Target, a lipocalin-like domain-containing protein from Flammeovirgaceae: MKNFIATISLLVFIYFLNGCNPQGKSGDENVQVASMSEGKDLQHVAGTWKLTKYKYGTDSIYSDWPDDLMTKIKLITDSHFTWVSYDNKNVIGSGGGTYAFDGANYTEHIHFFEDEEVDLTGTSASFQIRFDGNTLYQSGYTKEYELDPESLEYVLKDSTWLEEIWERI

Starting design, a 71-residue minibinder: NAEADKILRILDRLRREYAIAKRGKGISDRTIAEKIEVLFPQLFARVTPLVPDDPDRSALAQSIRAETEAA

Modelled complex:
């Protein structure tokens, strides 16, 4: 069966390019993280975070992230981030770099990206985050790449709104 | 065969994405799963003639197909 709408691939990895952030903040490095760390255990982006829930596109409800199929964690230090996706046997993907955070807007500058089909190295991704204790709410646009089955290349086709809930572990 | 290897890697990635999308409860996840279902037949049809005398690659393709169809 051939459909003109049939050739869309969802990349499960979170790719945030472009700050489609309503607040319009730049990705400028003059924003600091320091003031939010005064609570020690709260309001600090640094930590080890595990993805637990997501809401894709215009969906009105959160879905549980299926840990039994894939676990996704993000490690954030004072200056760098890295994320890894893995199952019970294999590393599926990873990426990392530096970041800027101003207390609400979080921008990742991607220095490495392990994906055979798409290379996001040298790009930046911006999204909004909010803390509630050890829970991090992240929202922003993720890029959707469509596989061309003839060329076997992924082509950027759209951006889709994604909301995620991460827990500190 | 490099093309066969690339198609097998793509199929394996789509298998994982399909399993996750099917477990999602949103309308968007169901729609994504349906779109992936169209891609699997196309890619299997393309890889099949590339591995006719390669039992390891043929077995891998059939395993991915079986797991995807069971989901």
């Amino acid at each position: 069966m051939k459909n003109f709408i049939a050739t869309i691939s969802l990349l499960v990895f979170i790719y945030f390019l472009n700050g489609c952030n309503p607040q319009g903040k730049s990705g400028d490095e003059n924003v600091q993280v320091a003031s939010m760390s005064e609570g020690k255990d709260l309001q600090h982006v640094a930590g080890t975070w595990k993805l637990t829930k997501y809401k894709y596109g215009t969906d009105s409800i959160y879905s549980d992230w299926p840990d039994d199929l894939m676990t996704k964690i993000k490690l954030i230090t004072d200056s760098h981030f890295t994320w890894v996706s893995y199952d019970n046997k294999n590393v599926i993907g990873s990426g990392g770099g530096t970041y800027a955070f101003d207390g609400a807007n979080y921008t990742e500058h991607i220095h490495f990206f392990e994906d055979e089909e798409v290379d996001l190295t040298g790009t930046s991704a911006s999204f909004q985050i909010r803390f509630d204790g050890n829970t991090l709410y992240q929202s922003g646009y993720t890029k959707e790449y469509e596989l061309d089955p003839e060329s076997l290349e992924y082509v950027l086709k759209d951006s889709t709104w994604l909301e995620e809930i991460w827990e500190r572990i | 065969n490099a093309e066969a290897d690339k198609i097998l890697r793509i199929l394996d990635r789509l298998r994982r994405e399909y399993a996750i999308a099917k477990r999602g409860k949103g309308i968007s996840d169901r729609t994504i799963a349906e779109k992936i279902e169209v891609l699997f037949p196309q890619l299997f049809a393309r890889v099949t003639p590339l591995v006719p005398d390669d039992p390891d690659r043929s077995a891998l393709a059939q395993s991915i197909r079986a797991e995807t169809e069971a989901a």

The site combines hydrophobic patches with acidic loops. Binder helix 1 runs from target L147 and L152, past target D115 and E116, to target P66 and D68. Helix 2 meets target Y54, Y56 and D59 at one end and the loop around target P149 at the other. All structures and binding effects here are computed by a model, not measured.

Each mutant is made from the reference, the best design so far, and compared with it. Residues belong to the binder unless marked as the target's.

## Mutant 1

Problem: What does I7P do in helix 1?

Solution: It underperforms badly in silico. I7 rests against target L152, whereas the mutant has no reliable docking. Proline lacks a backbone NH and probably disrupts the helix.

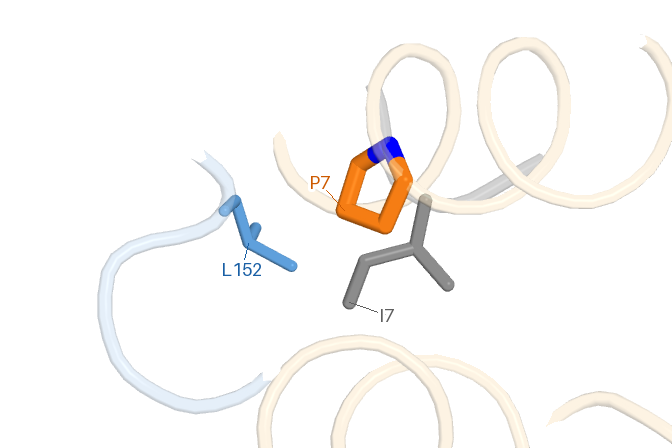
I7P overlaid on the reference pose near target L152, with the old side chain gray, the new one orange and target residues blue. Throughout, dashed lines are the polar contacts of just the one model drawn; the text goes by what most predictions agree on, which may be fewer bonds.

## Mutant 2

Problem: How does L43R, in helix 2, fare?

Solution: This mutant heavily underperforms in silico. L43 only grazes target L147 and L152, yet with arginine the model cannot place the binder confidently. A charge likely suits this hydrophobic patch poorly.

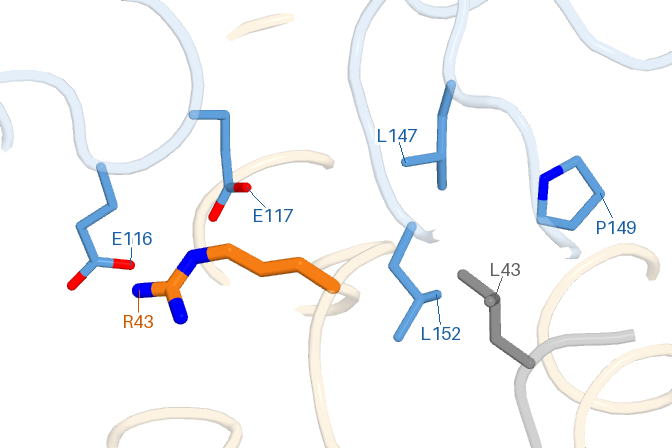
L43R overlaid on the reference pose, with target L147, P149 and L152.

## Mutant 3

Problem: What follows from R13W in helix 1?

Solution: In silico, it underperforms by a wide margin. R13 forms a salt bridge with target D115, which bulky, neutral tryptophan cannot make. That may be why no dependable complex emerges.

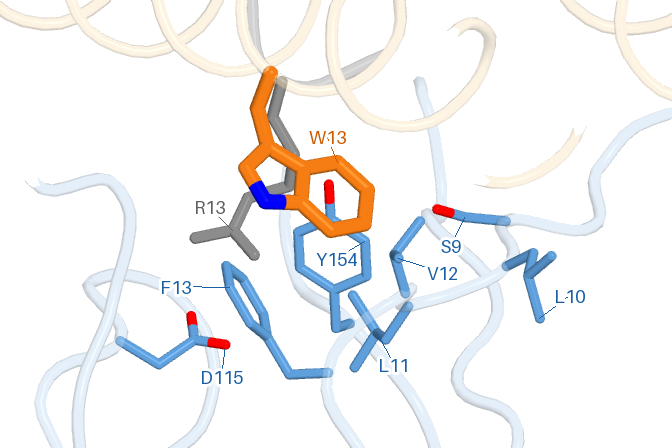
R13W overlaid on the reference pose, with target F13, D115 and Y154.

## Mutant 4

Problem: How does K25Q/Q42E/E69L, spanning a loop and helices 2 and 3, compare?

Solution: It underperforms severely in silico, and its placement is uncertain. In the reference, the K25 backbone hydrogen-bonds to target S63, Q42 brushes target P149, and E69 has no lasting contact. Glutamate near an acidic loop could be unfavorable, but no replacement is isolated.

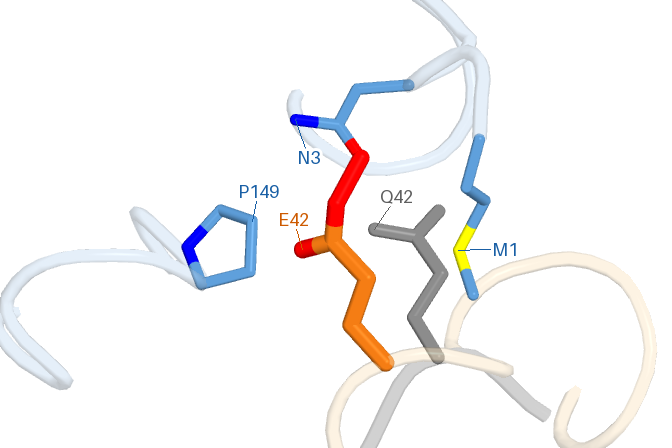
Q42E with target M1, N3 and P149.

## Mutant 5

Problem: What does E34A do in helix 2?

Solution: It outperforms the starting design in silico and becomes the reference. Neither side chain touches the target consistently, and K35 loses its packing against target I8, so contacts do not explain the gain. Removing negative charge may help against an acidic site.

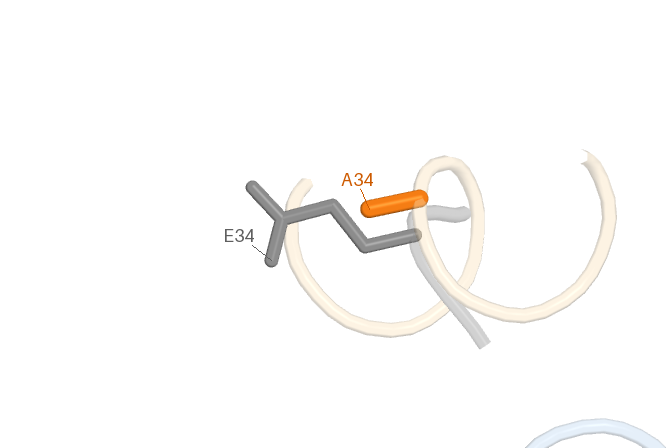
E34A, with no target residue close enough to draw.

## Mutant 6

Problem: How does E17D/I32F/L39N, across helices 1 and 2, fare?

Solution: The combination greatly underperforms in silico, with no convincing docking. Beforehand, E17 skims target I8, I32 lies against target Y56, and L39 contacts target I8 and P149. Polar asparagine might spoil that last packing, but any of the replacements could be responsible.

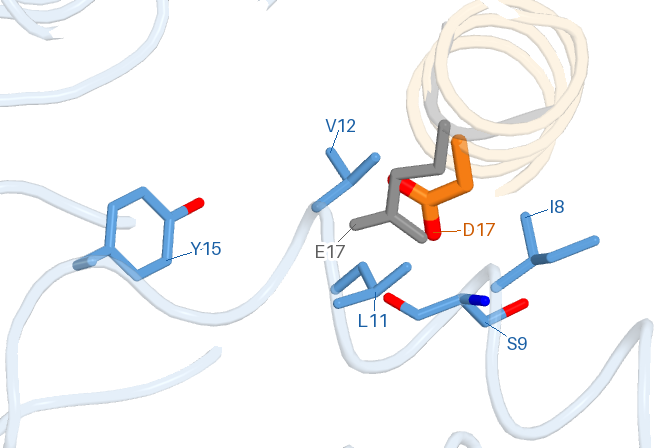
E17D with target I8, L11 and V12.

## Mutant 7

Problem: What happens with I27R, at the start of helix 2?

Solution: It outperforms in silico, making E34A/I27R the reference. Position 27 keeps its backbone hydrogen bond to target D59. Elsewhere, R9 gains a salt bridge with target E117, L14 meets target L10 and K35 meets target S9, while D29 loses a hydrogen bond to target S63. Arginine may complement the acidic surroundings without a salt bridge of its own.

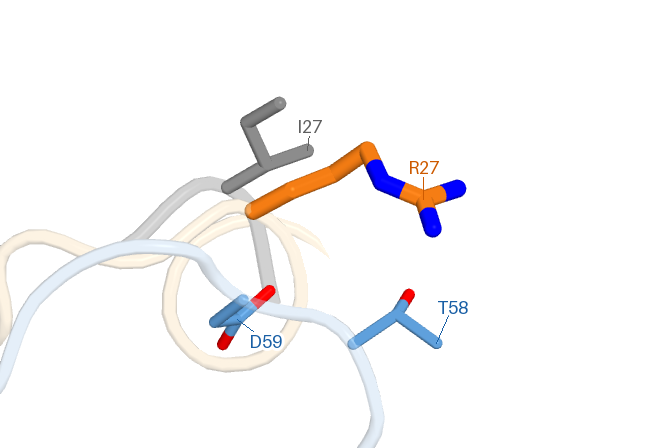
I27R with target T58 and D59.

## Mutant 8

Problem: How does Q42R, in helix 2, compare?

Solution: It ties in silico and is not kept. Q42 lightly touches target I8 and P149, while arginine packs against that proline and forms a salt bridge with target E150. Exposed ion pairs often barely repay the cost of shedding water, which may apply here.

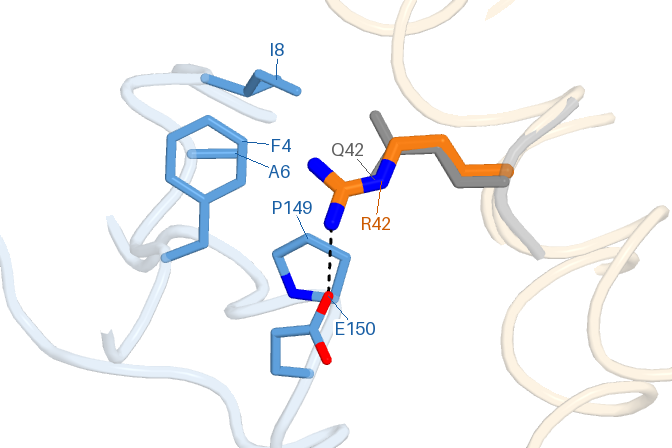
Q42R with target I8, P149 and E150.

## Mutant 9

Problem: What does P41A do within helix 2?

Solution: The mutant sharply underperforms in silico and cannot be placed reliably. P41 has no persistent target contact, so the interface offers no explanation. Proline may shape a bend that positions the helix.

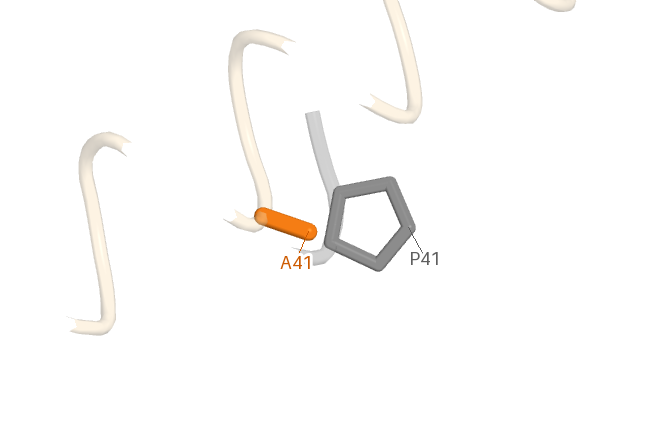
P41A overlaid on the reference pose, with no target residue close enough to draw.

## Mutant 10

Problem: How does E17A, in helix 1, fare?

Solution: It underperforms by far in silico. E17 only brushes target L11, V12 and F13, but the mutant shifts position, bringing A17 against target P66. R9 loses its packing with target E116 and its salt bridge to target E117, and R13 loses its bridge to target D115. Glutamate may help orient the helix indirectly.

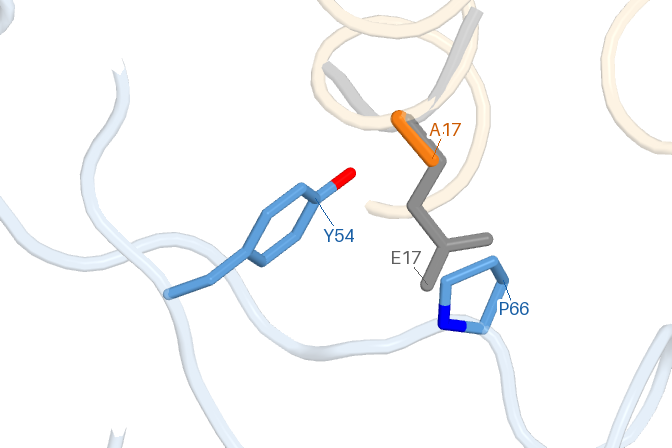
E17A with target Y54 and P66, the reference binder overlaid on the new pose.

## Mutant 11

Problem: What comes of K25L, in the loop after helix 1?

Solution: Performance is level in silico, so K25 stays. Both residues lie against target I61 and hydrogen-bond to target S63 through the backbone, suggesting that the charge is dispensable. Elsewhere, packing is gained at target L69 and P149 and lost at target S9 and L10.

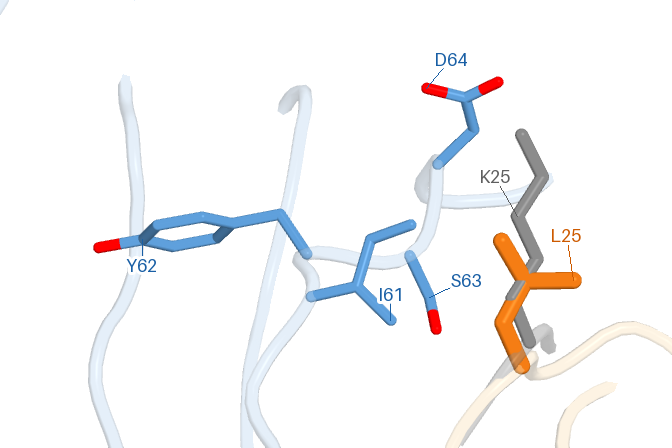
K25L with target I61, Y62, S63 and D64.

## Mutant 12

Problem: What does R27L do at the start of helix 2?

Solution: It strongly underperforms in silico, leaving no trustworthy docking. R27 bonds to target D59 through its backbone, which leucine could also do. Lost charge may contribute, but isoleucine docked here earlier, so side-chain shape may matter too.

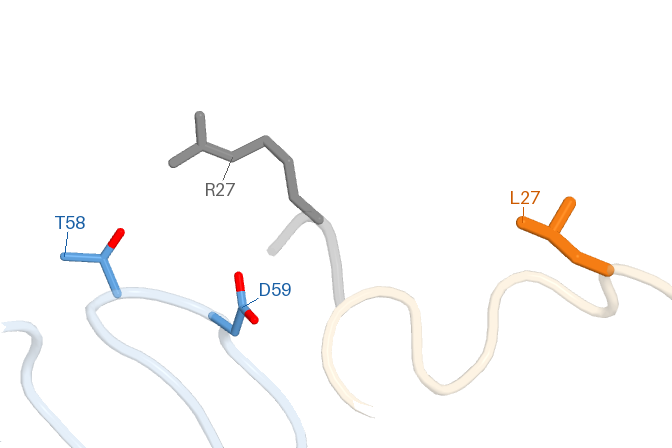
R27L overlaid on the reference pose, with target T58 and D59.

## Mutant 13

Problem: How does R9K, in helix 1, compare?

Solution: It matches the reference in silico and is not adopted. Lysine keeps the packing against target E116 but loses the salt bridges to target E116 and E117. Those bridges appear dispensable, at least while the position stays positive.

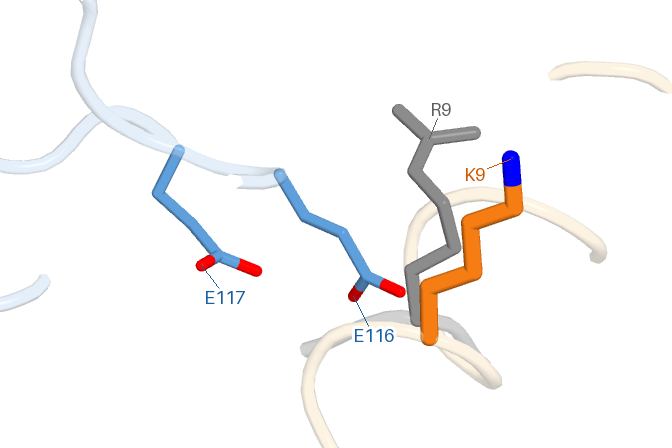
R9K with target E116 and E117.

## Mutant 14

Problem: What follows from Q42V in helix 2?

Solution: Little changes in silico, and Q42 stays. Glutamine grazes target I8 and P149, and valine grazes only the latter. Since arginine also ties, this position seems peripheral.

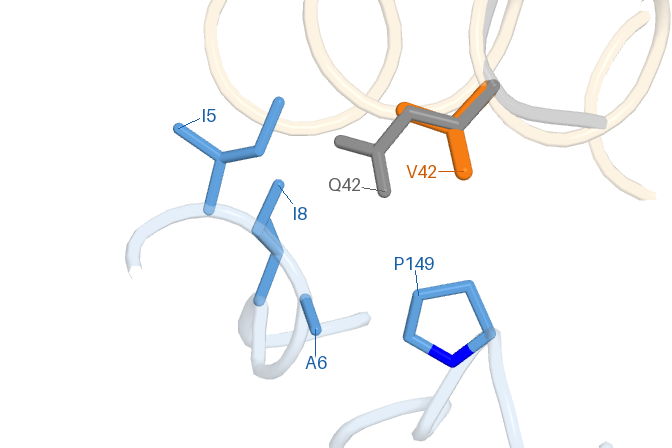
Q42V with target I8 and P149.

## Mutant 15

Problem: How does A21L/K25T/I32R, spanning helix 1, the loop and helix 2, fare?

Solution: It draws level in silico, leaving the reference unchanged. L21 reaches target L11, where alanine had no stable contact. T25 adds a hydrogen bond to target S63 but gives up packing against target I61. R32 stays against target Y56 and trades contact with target L11 for a salt bridge to target E144. Gains and losses may cancel.

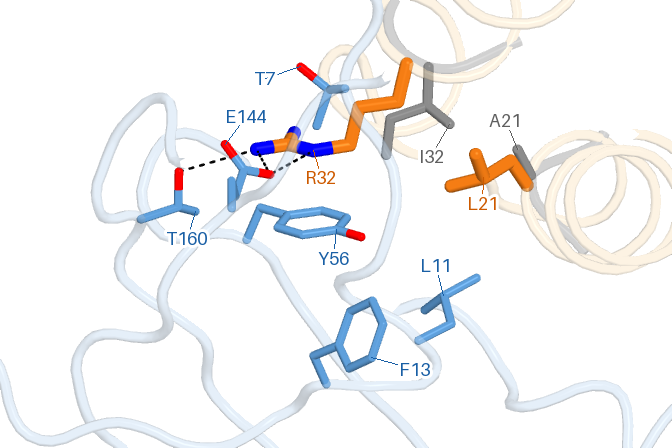
A21L/I32R with target L11, Y56 and E144.

## Mutant 16

Problem: What does L14W do in helix 1?

Solution: The result is a tie in silico, so L14 remains. Leucine contacts target L10, whereas tryptophan contacts target L147, and S28 loses a hydrogen bond to target D59. The larger ring seems to exchange one hydrophobic contact for another.

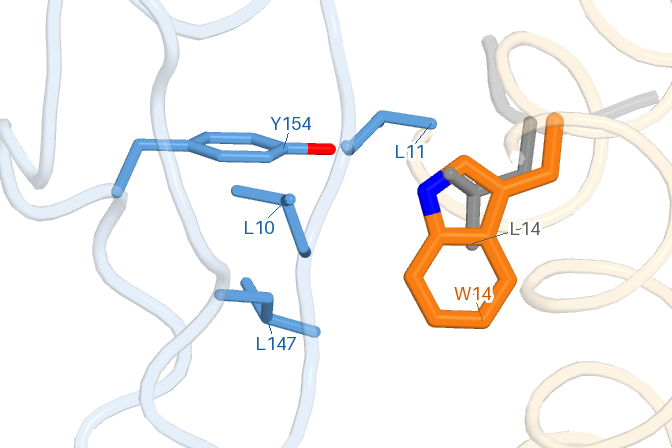
L14W with target L10, L11, L147 and Y154.

## Mutant 17

Problem: How does A21L/I32R/P52A, in helices 1 and 2 and the following loop, compare?

Solution: It outperforms in silico and becomes the reference. L21 gains packing against target V12. R32 keeps target Y56, exchanges target L11 for target L10, and forms a salt bridge with target E144. Position 52 has no regular contact before or after. Mutant 15 shares A21L/I32R yet only ties, so P52A, retaining K25, or both may matter.

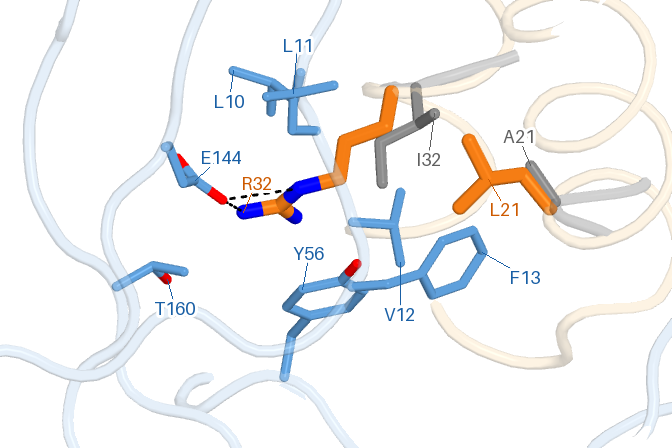
A21L/I32R with target L10, V12, Y56 and E144.

## Mutant 18

Problem: What happens with L43G in helix 2?

Solution: In silico, it underperforms drastically. Glycine loses leucine's packing against target L147 and the binder shifts, breaking contacts between I20 and target L69, R23 and target P66, and D29 and the hydroxyl of target Y54. Together with L43R, this suggests a need for hydrophobic bulk, although glycine may also loosen the helix.

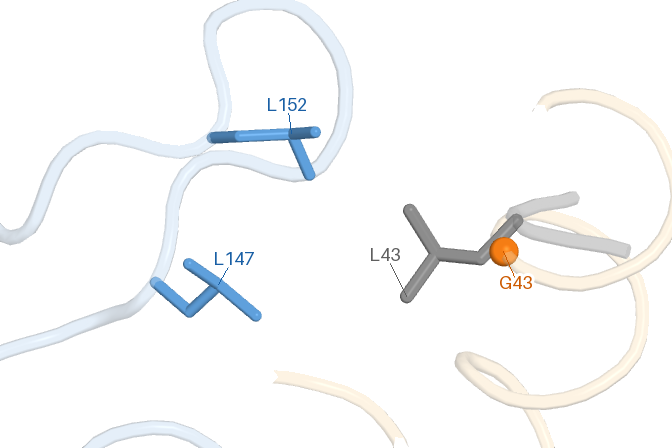
L43G with target L147 and L152.

## Mutant 19

Problem: How does R32Y, in helix 2, fare?

Solution: It holds even in silico, and R32 is retained. Tyrosine stays against target Y56 and hydrogen-bonds to target T160, giving up target L10 and the bridge to target E144. That salt bridge therefore appears replaceable.

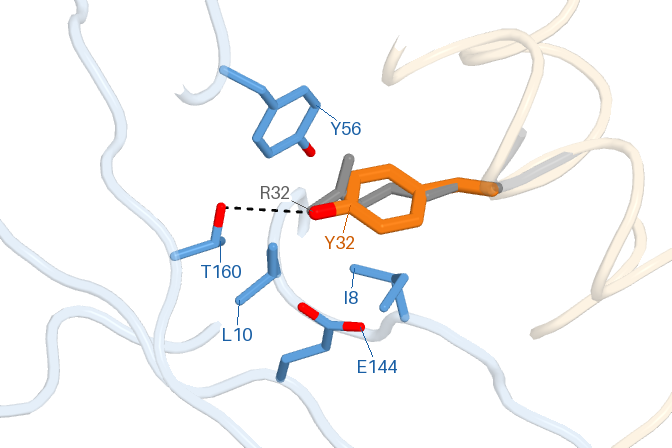
R32Y with target L10, Y56, E144 and T160.

## What the target wants

The best design is mutant 17, which carries A21L/I27R/I32R/E34A/P52A relative to the start. It far outperforms the starting design in silico and has a confidently predicted interface.

Final sequence: NAEADKILRILDRLRREYAILKRGKGRSDRTRAAKIEVLFPQLFARVTPLVADDPDRSALAQSIRAETEAA

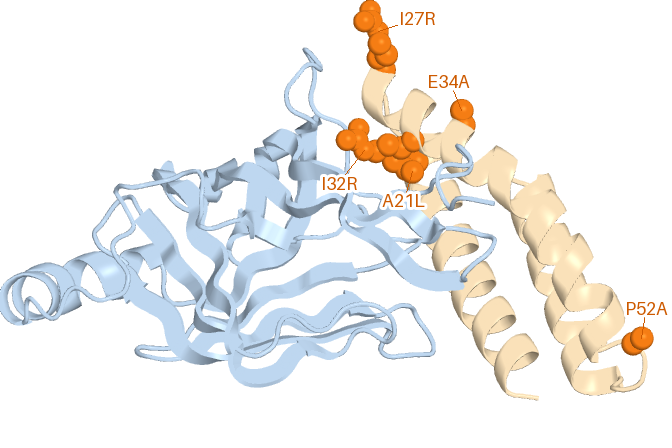
The final complex, with the target pale blue, the binder pale orange and side chains that differ from the start as orange spheres.

The predictions favor aliphatic side chains against target L147, P149 and L152, supplied by I7, I10, L39 and L43. At the other end of helix 1, I20 covers the patch around target P66 and L21 meets target V12. Of these positions, 43 has the clearest evidence for needing hydrophobic bulk.

They also favor positive residues facing the acidic surface, especially R13 opposite target D115. K6, R23 and K35 pair with target E153, D68 and E146, respectively, though none is tested by replacement. The same caveat applies to the hydrogen bonds from S28 to target D59, D29 to target Y54, and R46 to the backbone of target P149 and E150. Position 32 accepts arginine or tyrosine against target Y56, while positions 9, 14, 25 and 42 tolerate the single replacements tried.

Beyond the main contacts, the predictions favor keeping E17, R27, A34 and P41. They disfavor proline at 7, tryptophan at 13, leucine at 27, arginine or glycine at 43, and alanine at 17 or 41. An added contact does not guarantee better predicted binding, and a residue with little contact is not necessarily free to change.